The binder covered a broad surface of enterobactin synthase component D from Serratia, formed by several helices, a short stretch of strand and a loop. Aromatic and aliphatic side chains lay there among acidic and basic ones. All structures and outcomes described here were predicted by computer, and none was tested in the laboratory.

Target sequence: MRRGAGDPRRRRRLDVETQMPAQRAEQLWSGIVNPAEQAWLRQQPLPFSLALTLTFSAKESLFKALYPQVRRYFDFLDAHIVALDPQAQTFTLALLQDLTPQCPAGRRFNGRFTLDGDNVTTFIFF

Starting sequence of the 74-residue minibinder: MSEELREEIEIAVAIFDENFEKLKKMVENAGGEADEEELKNYIELMAIRMRSQVKDILRAIEEEEEEEEEEEEQ

This is the structural model for those sequences.
């Protein structure tokens, strides 16, 4: 039984990223999101570079959260962002691939984010 | 070091290794057919991911140290 303040699974569900400069986001987005996601993110009430950084961090949080049970590599493009609420500071990701019987394509994962200076922090719960 | 922290570090290292293998395969598969700029951008993205894994390990160590200090104060 674990004691103390932190749940190790909480650390695996969390990611911190430095906001990408706008020029970098324009060069790198296709490795993080598909074209439909890219178009959708540009319509959000956030600068694209911030929205992209948030999505990158969210997908990293998901990868880390699922890795102990999936135990194999899956990529940014194996999930997509399907909801983002800047006011509530929440997001939702959905899988695009079957990873395990418990994590089929279409399964959704909810999370929260915070902005602290140049840093974006994301956290996934499930 | 607690068993929980050791397990966290082992998982972070495993994820780091998988990211690194993906990067190596991307470079190998590029051969002479890939756009140099696209390959450069992909390598840069993978490096960012690897740095994130190192930060995860550091964060796990720092959190373990904070928990130990709190327990000693009680």
């Amino acid at each position: 039984m674990r004691r103390g303040a932190g749940d190790p699974r909480r650390r695996r569900r969390l990611d911190v990223e430095t906001q990408m400069p706008a020029q970098r986001a324009e060069q790198l987005w296709s490795g993080i999101v598909n074209p439909a996601e890219q178009a959708w993110l540009r319509q959000q009430p956030l600068p694209f570079s911030l929205a992209l950084t948030l999505t990158f961090s969210a997908k990293e949080s998901l990868f880390k959260a699922l890795y102990p049970q999936v135990r194999r590599y899956f990529d940014f493009l194996d999930a997509h962002i399907v909801a983002l609420d800047p006011q509530a500071q929440t997001f939702t990701l959905a899988l695009l691939q079957d990873l395990t019987p418990q994590c089929p394509a279409g399964r959704r994962f909810n999370g929260r984010f915070t902005l602290d200076g140049d840093n974006v922090t994301t956290f996934i719960f499930f | 070091m607690s068993e929980e922290l050791r397990e966290e570090i082992e998982i972070a290292v495993a994820i780091f290794d998988e990211n690194f293998e993906k990067l190596k395969k991307m470079v190998e598969n590029a051969g002479g057919e890939a756009d140099e700029e696209e390959l450069k951008n992909y390598i840069e993205l993978m490096a960012i991911r690897m740095r994130s894994q190192v930060k995860d390990i550091l964060r796990a160590i720092e959190e373990e140290e904070e928990e130990e200090e709190e327990e000693e104060e009680q």

The starting design met the target with two helices. Helix 1 ran from the target's Pro8 and Arg12 past Phe63 and Tyr67 to the loop carrying Tyr73. Helix 2 crossed the target's Leu28, Gly31, Ile32, Phe56 and Phe76, formed salt bridges with residues including Glu60 and Lys64, and reached the strand at Asp15 and Glu17. Each mutant below carried a single change and was compared with the incumbent, the best design up to that point.

## Mutant 1: Ser52 to Leu

Ser52, on binder helix 2, formed hydrogen bonds with the target's Asp15 and Glu17. With Leu in its place, the design was a poorer predicted binder, and the change was dropped.

Leu52 rested against the target's Glu17 and Phe56, and the binder's Lys22 gained a salt bridge to the target's Asp75, but both serine hydrogen bonds were gone. Placing a hydrocarbon beside carboxylates that had just lost a partner probably cost more than the added packing returned.

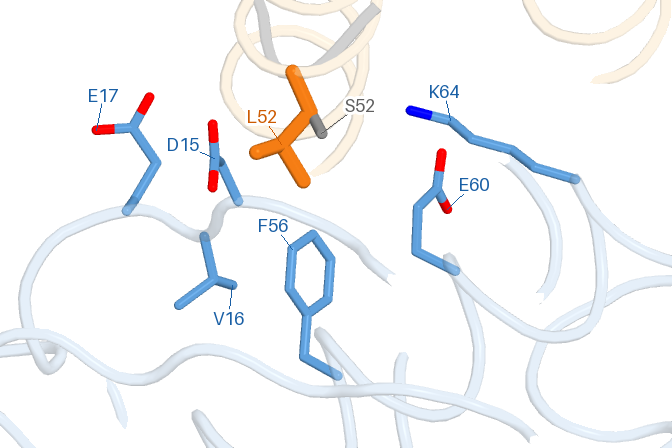
Binder Ser52 to Leu near the target's Asp15, Glu17 and Phe56, with the old side chain in gray, the new one in orange and target residues in blue. Here and below, any dashes link polar atoms that lie close in one sampled model; the description keeps to bonds found in a majority of the models.

## Mutant 2: Glu18 to Ala

Glu18, on binder helix 1, lay against the target's Tyr67, Arg72 and Tyr73, with hydrogen bonds to Tyr67 and the backbone of Tyr73. The Ala mutant was a better predicted binder and became the incumbent.

Ala18 touched only Tyr73, and the binder settled into a different position. Its Ile11 left the target's Pro68 for Phe63 and Lys64, and its Asn19 gained a hydrogen bond to Tyr73, while Ile15 lost contact with Tyr67 and Lys22 with Tyr73. The long, charged glutamate may have held the helix in a less favorable position despite its hydrogen bonds.

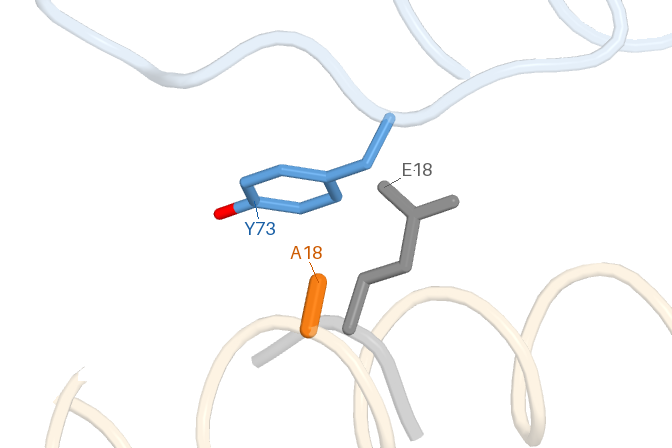
Binder Glu18 to Ala beside the target's Tyr73, with the old binder laid onto the new pose.

## Mutant 3: Asn19 to Trp

Asn19, on helix 1, now formed a hydrogen bond with the target's Tyr73. Changing it to Trp gave a comparable predicted binder, and the incumbent stayed.

Trp19 preserved the hydrogen bond and added contact with the rings of Tyr73 and Phe76. Elsewhere, the binder's Arg59 came close to the target's Lys64, another positive charge. The site evidently had room for a large ring, although the extra packing brought no net benefit.

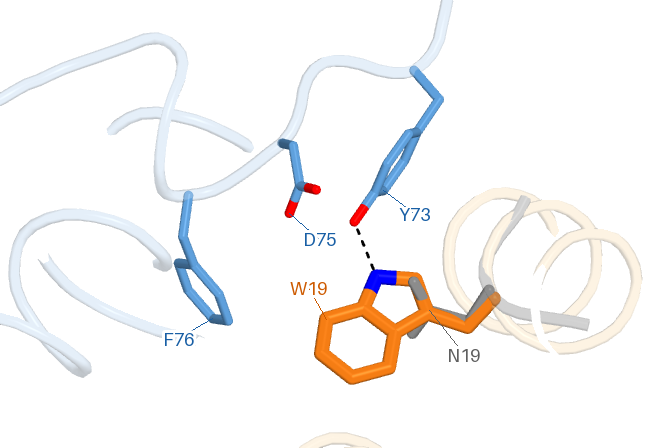
Binder Asn19 to Trp with the target's Tyr73, Asp75 and Phe76.

## Mutant 4: Arg49 to Tyr

Arg49, on helix 2, lay against the target's Phe56, Glu60 and Phe76, forming a salt bridge with Glu60 and a hydrogen bond with Tyr73. Tyr at this position made a far poorer predicted binder and was not kept.

Tyr49 retained the packing but neither polar interaction. The binder's Gln53 picked up a hydrogen bond to Glu60, while its Asn19 lost the bond to Tyr73, its Leu45 left Phe56 and its Arg59 left Val16. The drop may have reflected this wider loosening on both helices more than the missing salt bridge itself.

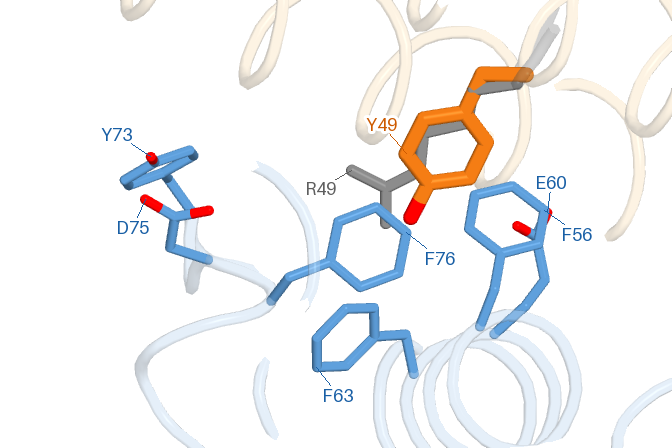
Binder Arg49 to Tyr among the target's Phe56, Glu60, Tyr73 and Phe76.

## Mutant 5: Asn19 to Val

Asn19, the helix 1 residue hydrogen-bonded to the target's Tyr73, was next changed to Val. The result was a poorer predicted binder, so Asn remained.

Val19 made no lasting contact with the target, the binder moved, and its Glu44 came away from the target's Leu28. Asn and Trp could both form the hydrogen bond, whereas the side chain of Val could not, which suggested that reaching Tyr73 with a polar group mattered more than size. Valine's modest preference for helices may also have contributed.

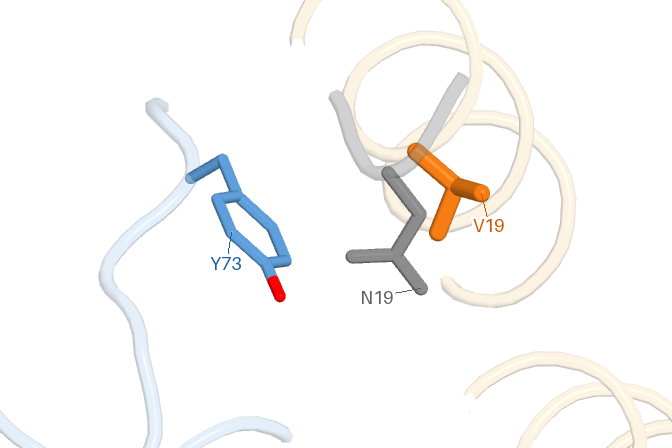
Binder Asn19 to Val beside the target's Tyr73.

## Mutant 6: Ile15 to Thr

Ile15, on helix 1, sat against the target's Phe63. The Thr mutant was neither a better nor a poorer predicted binder, and Ile was retained.

Thr15 touched Tyr73 instead. The binder's Arg49 gained packing with Tyr73 and a salt bridge to Asp75, and its Gln53 bonded to Glu60, while its Arg59 lost contact with Val16. These gains may have offset the smaller hydrophobic surface of threonine.

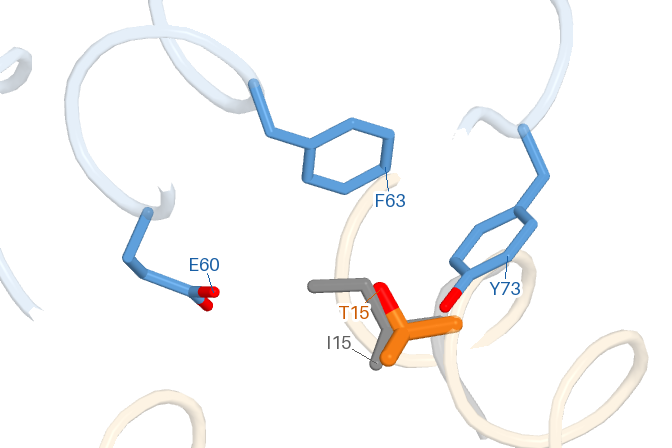
Binder Ile15 to Thr with the target's Glu60, Phe63 and Tyr73.

## Mutant 7: Lys40 to Arg

Lys40, on helix 2, had no persistent partner on the target. Changing it to Arg produced an equivalent predicted binder, and the incumbent stood.

Arg40 found no partner either. Exchanging one long, positive side chain for another outside the interface would be expected to matter little.

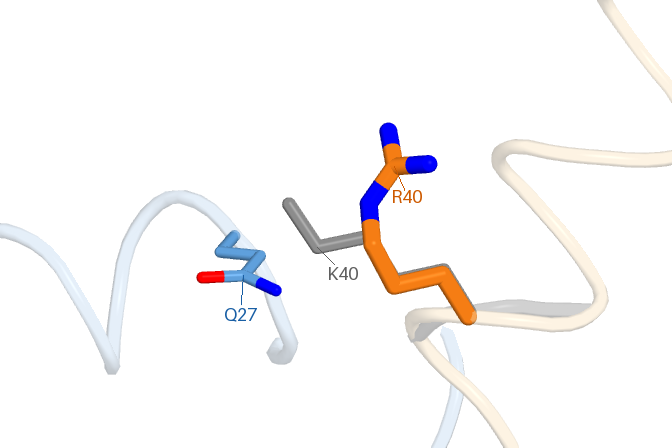
Binder Lys40 to Arg near the target's Gln27.

## Mutant 8: Glu67 to Leu

Glu67, toward the end of helix 2, only grazed the target's Arg11. Leu left the design a similar predicted binder and was not adopted.

Leu67 did not engage the target consistently. The glutamate's marginal contact had apparently contributed little, and the leucine found no hydrophobic surface to cover.

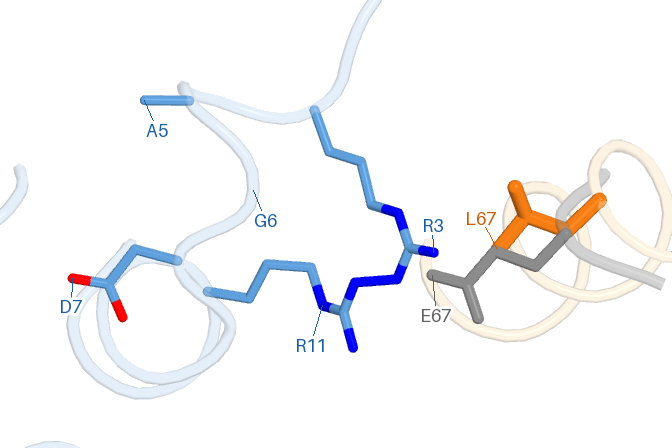
Binder Glu67 to Leu near the target's Gly6, Asp7 and Arg11.

## Mutant 9: Glu44 to Gln

Glu44, on helix 2, leaned against the target's Leu28. As a predicted binder, the Gln mutant was level with the incumbent, which was kept.

Gln44 maintained that contact, although the binder's Ile48 lost touch with the target's Arg24. Glu and Gln are nearly the same shape, so the contact with Leu28 probably depended on the body of the side chain and not on its charge.

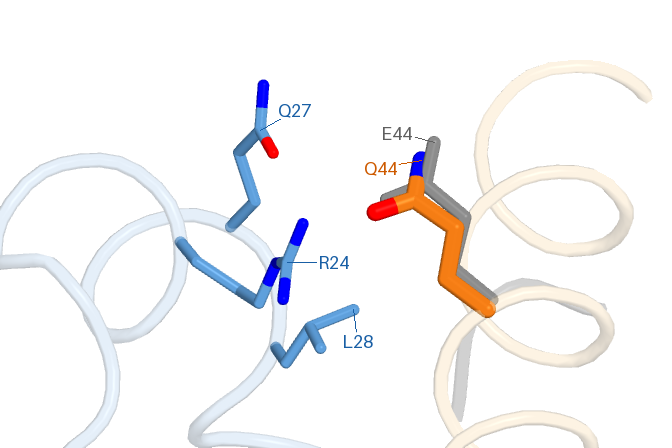
Binder Glu44 to Gln with the target's Arg24, Gln27 and Leu28.

## Mutant 10: Leu45 to Trp

Leu45, on helix 2, nestled among the target's Gly31, Ile32, Phe56 and Phe76. The Trp mutant was a far poorer predicted binder and was discarded.

The mutant could not be placed reliably on the target, so its contacts could not be interpreted. A plausible explanation was crowding. Leucine fitted the hollow beside Gly31, and the larger, rigid indole may have kept helix 2 from seating there.

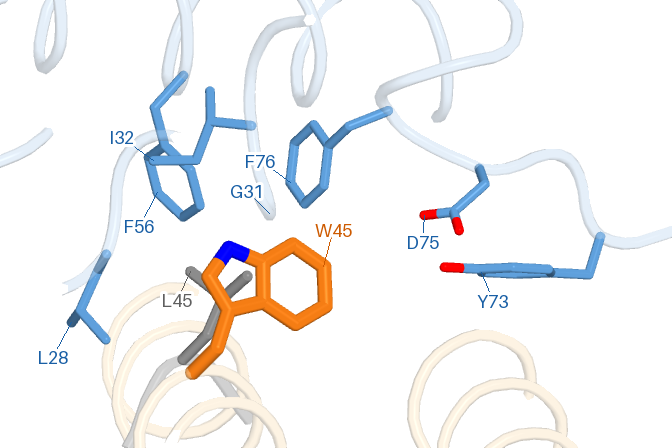
Binder Leu45 to Trp among the target's Gly31, Ile32, Phe56 and Phe76.

## Mutant 11: Ile11 to Leu

Ile11, on helix 1, contacted the target's Phe63, Lys64 and Tyr67. Changing it to its isomer Leu yielded a poorer predicted binder, and Ile stayed.

Leu11 touched the same residues, and the only contact lost was the distant one between the binder's Arg59 and the target's Val16. That contact had also disappeared without penalty in the Thr15 mutant, so the contacts did not explain the result. Isoleucine, which branches closer to the backbone, may simply have fitted better.

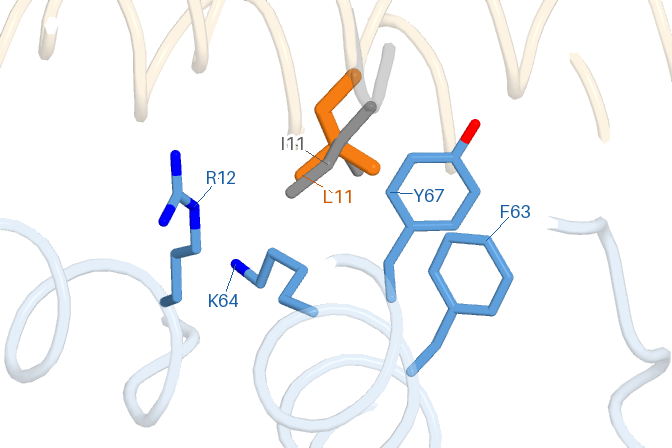
Binder Ile11 to Leu against the target's Phe63, Lys64 and Tyr67.

## Mutant 12: Glu8 to Asp

Glu8, early in helix 1, made only faint contact with the target's Arg11 and Arg12. Shortening it to Asp gave a comparable predicted binder, and the change was not carried forward.

Asp8 formed salt bridges with both arginines. Such pairs at the rim of an interface compete with water and restrict flexible side chains, which may be why they brought no advantage.

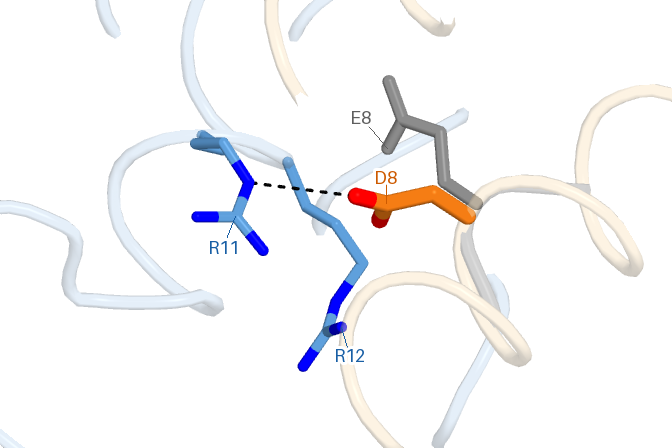
Binder Glu8 to Asp with the target's Arg11 and Arg12.

## Mutant 13: Glu4 to Arg

Glu4, near the start of helix 1, rested on the target's Pro8. Reversing its charge with Arg resulted in a similar predicted binder, leaving the incumbent in place.

Arg4 had no stable contact with the target. Neither the Pro8 contact nor a negative charge at this position appeared important, despite the target's nearby arginines.

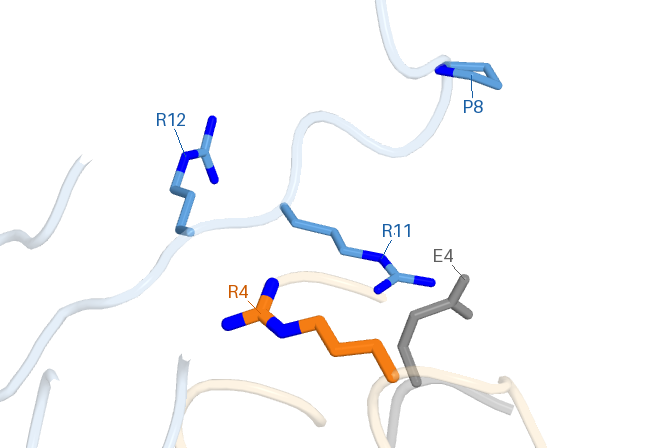
Binder Glu4 to Arg near the target's Pro8, Arg11 and Arg12.

## Mutant 14: Ala14 to Val

Ala14, on helix 1, touched the target's Tyr67. With Val there, the design was a better predicted binder, and it took over as the incumbent, carrying both Val14 and Ala18.

Val14 kept the contact with Tyr67 and also reached Tyr73, with no other contacts gained or lost. Its additional methyl groups probably filled space between the tyrosines, burying more nonpolar surface without disturbing the rest of the interface.

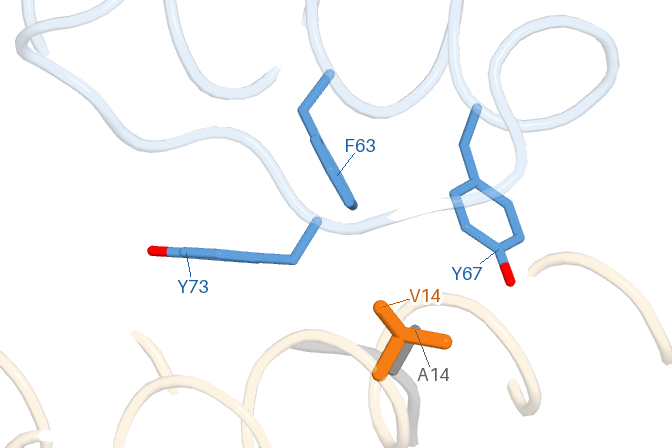
Binder Ala14 to Val with the target's Phe63, Tyr67 and Tyr73.

## Mutant 15: Arg49 to Tyr, with Val14

Arg49 on helix 2 was again changed to Tyr, now in the design containing Val14. The arginine still lay against the target's Phe56, Glu60 and Phe76, with its salt bridge to Glu60 and hydrogen bond to Tyr73. This time the mutant was about as good a predicted binder as the incumbent, and Arg was retained.

Tyr49 again kept only the packing. The binder's Ser52 and Gln53 both formed hydrogen bonds with Glu60, and its Asp56 came near that like-charged residue. The contacts of Asn19, Leu45 and Arg59 that had been lost in mutant 4 were not lost here. Val14 may have steadied the interface enough for neighboring polar groups to stand in for the arginine, making the cost of this change dependent on its background.

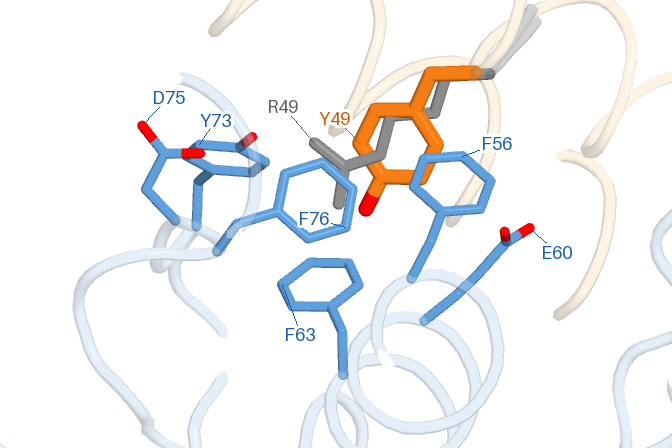
Binder Arg49 to Tyr in the Val14 design, among the target's Phe56, Glu60, Tyr73 and Phe76.

## Mutant 16: Lys55 to Arg

Lys55, on helix 2, made no regular contact with the target. The Arg mutant proved an equivalent predicted binder and was set aside.

Arg55 reached the target's Thr18 and formed a hydrogen bond. This peripheral bond was probably worth little more than the bonds to water that it replaced.

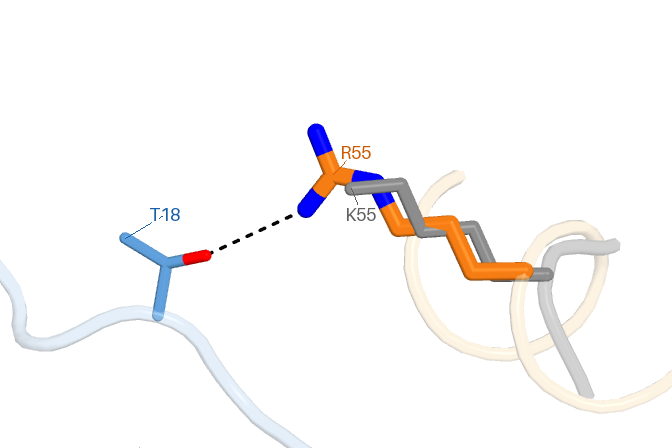
Binder Lys55 to Arg beside the target's Thr18.

## Mutant 17: Gln53 to Ser

Gln53, on helix 2, brushed the target's Glu60 and Lys64. Ser made the design neither a better nor a poorer predicted binder, and Gln was kept.

The shorter Ser53 fell out of contact with the target. With Arg49 present to pair with Glu60, the glutamine appeared dispensable.

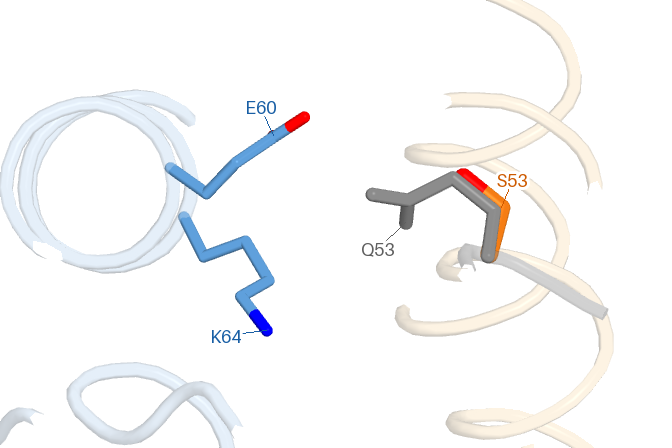
Binder Gln53 to Ser near the target's Glu60 and Lys64.

## The final design

The best design overall was mutant 14, which combined Glu18 to Ala with Ala14 to Val. It was a far better predicted binder than the starting design, and its interface was modelled with confidence.

Final sequence: MSEELREEIEIAVVIFDANFEKLKKMVENAGGEADEEELKNYIELMAIRMRSQVKDILRAIEEEEEEEEEEEEQ

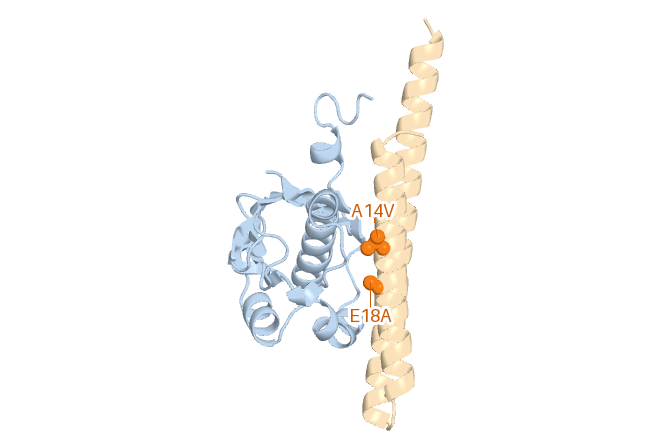
The whole final complex, with the target in pale blue, the binder in pale orange and the side chains that differ from the start as orange spheres.

## What the predictions favored

On helix 1, the predictions favored compact hydrophobic side chains against the target's Phe63, Tyr67 and Tyr73: Ile at binder position 11, Val at 14 and Ala at 18. Position 19 was best served by a side chain able to hydrogen-bond with Tyr73, either Asn or Trp, while position 15 accepted Thr as well as Ile.

On helix 2, they favored Leu45 in the hollow by the target's Gly31, Ile32 and Phe56, and a small polar residue, Ser52, facing the acidic strand. Arg was the safer choice at position 49, where it combined aromatic contacts with a salt bridge to Glu60; Tyr matched it only with Val14 present. The changes tried at binder positions 4, 8, 40, 44, 53, 55 and 67 made little difference, even when they added salt bridges or a hydrogen bond.

The predictions argued against a bulky ring at position 45, a long acidic side chain at 18, Leu in place of Ile11, and nonpolar replacements that gave up the hydrogen bonds at 19 or 52.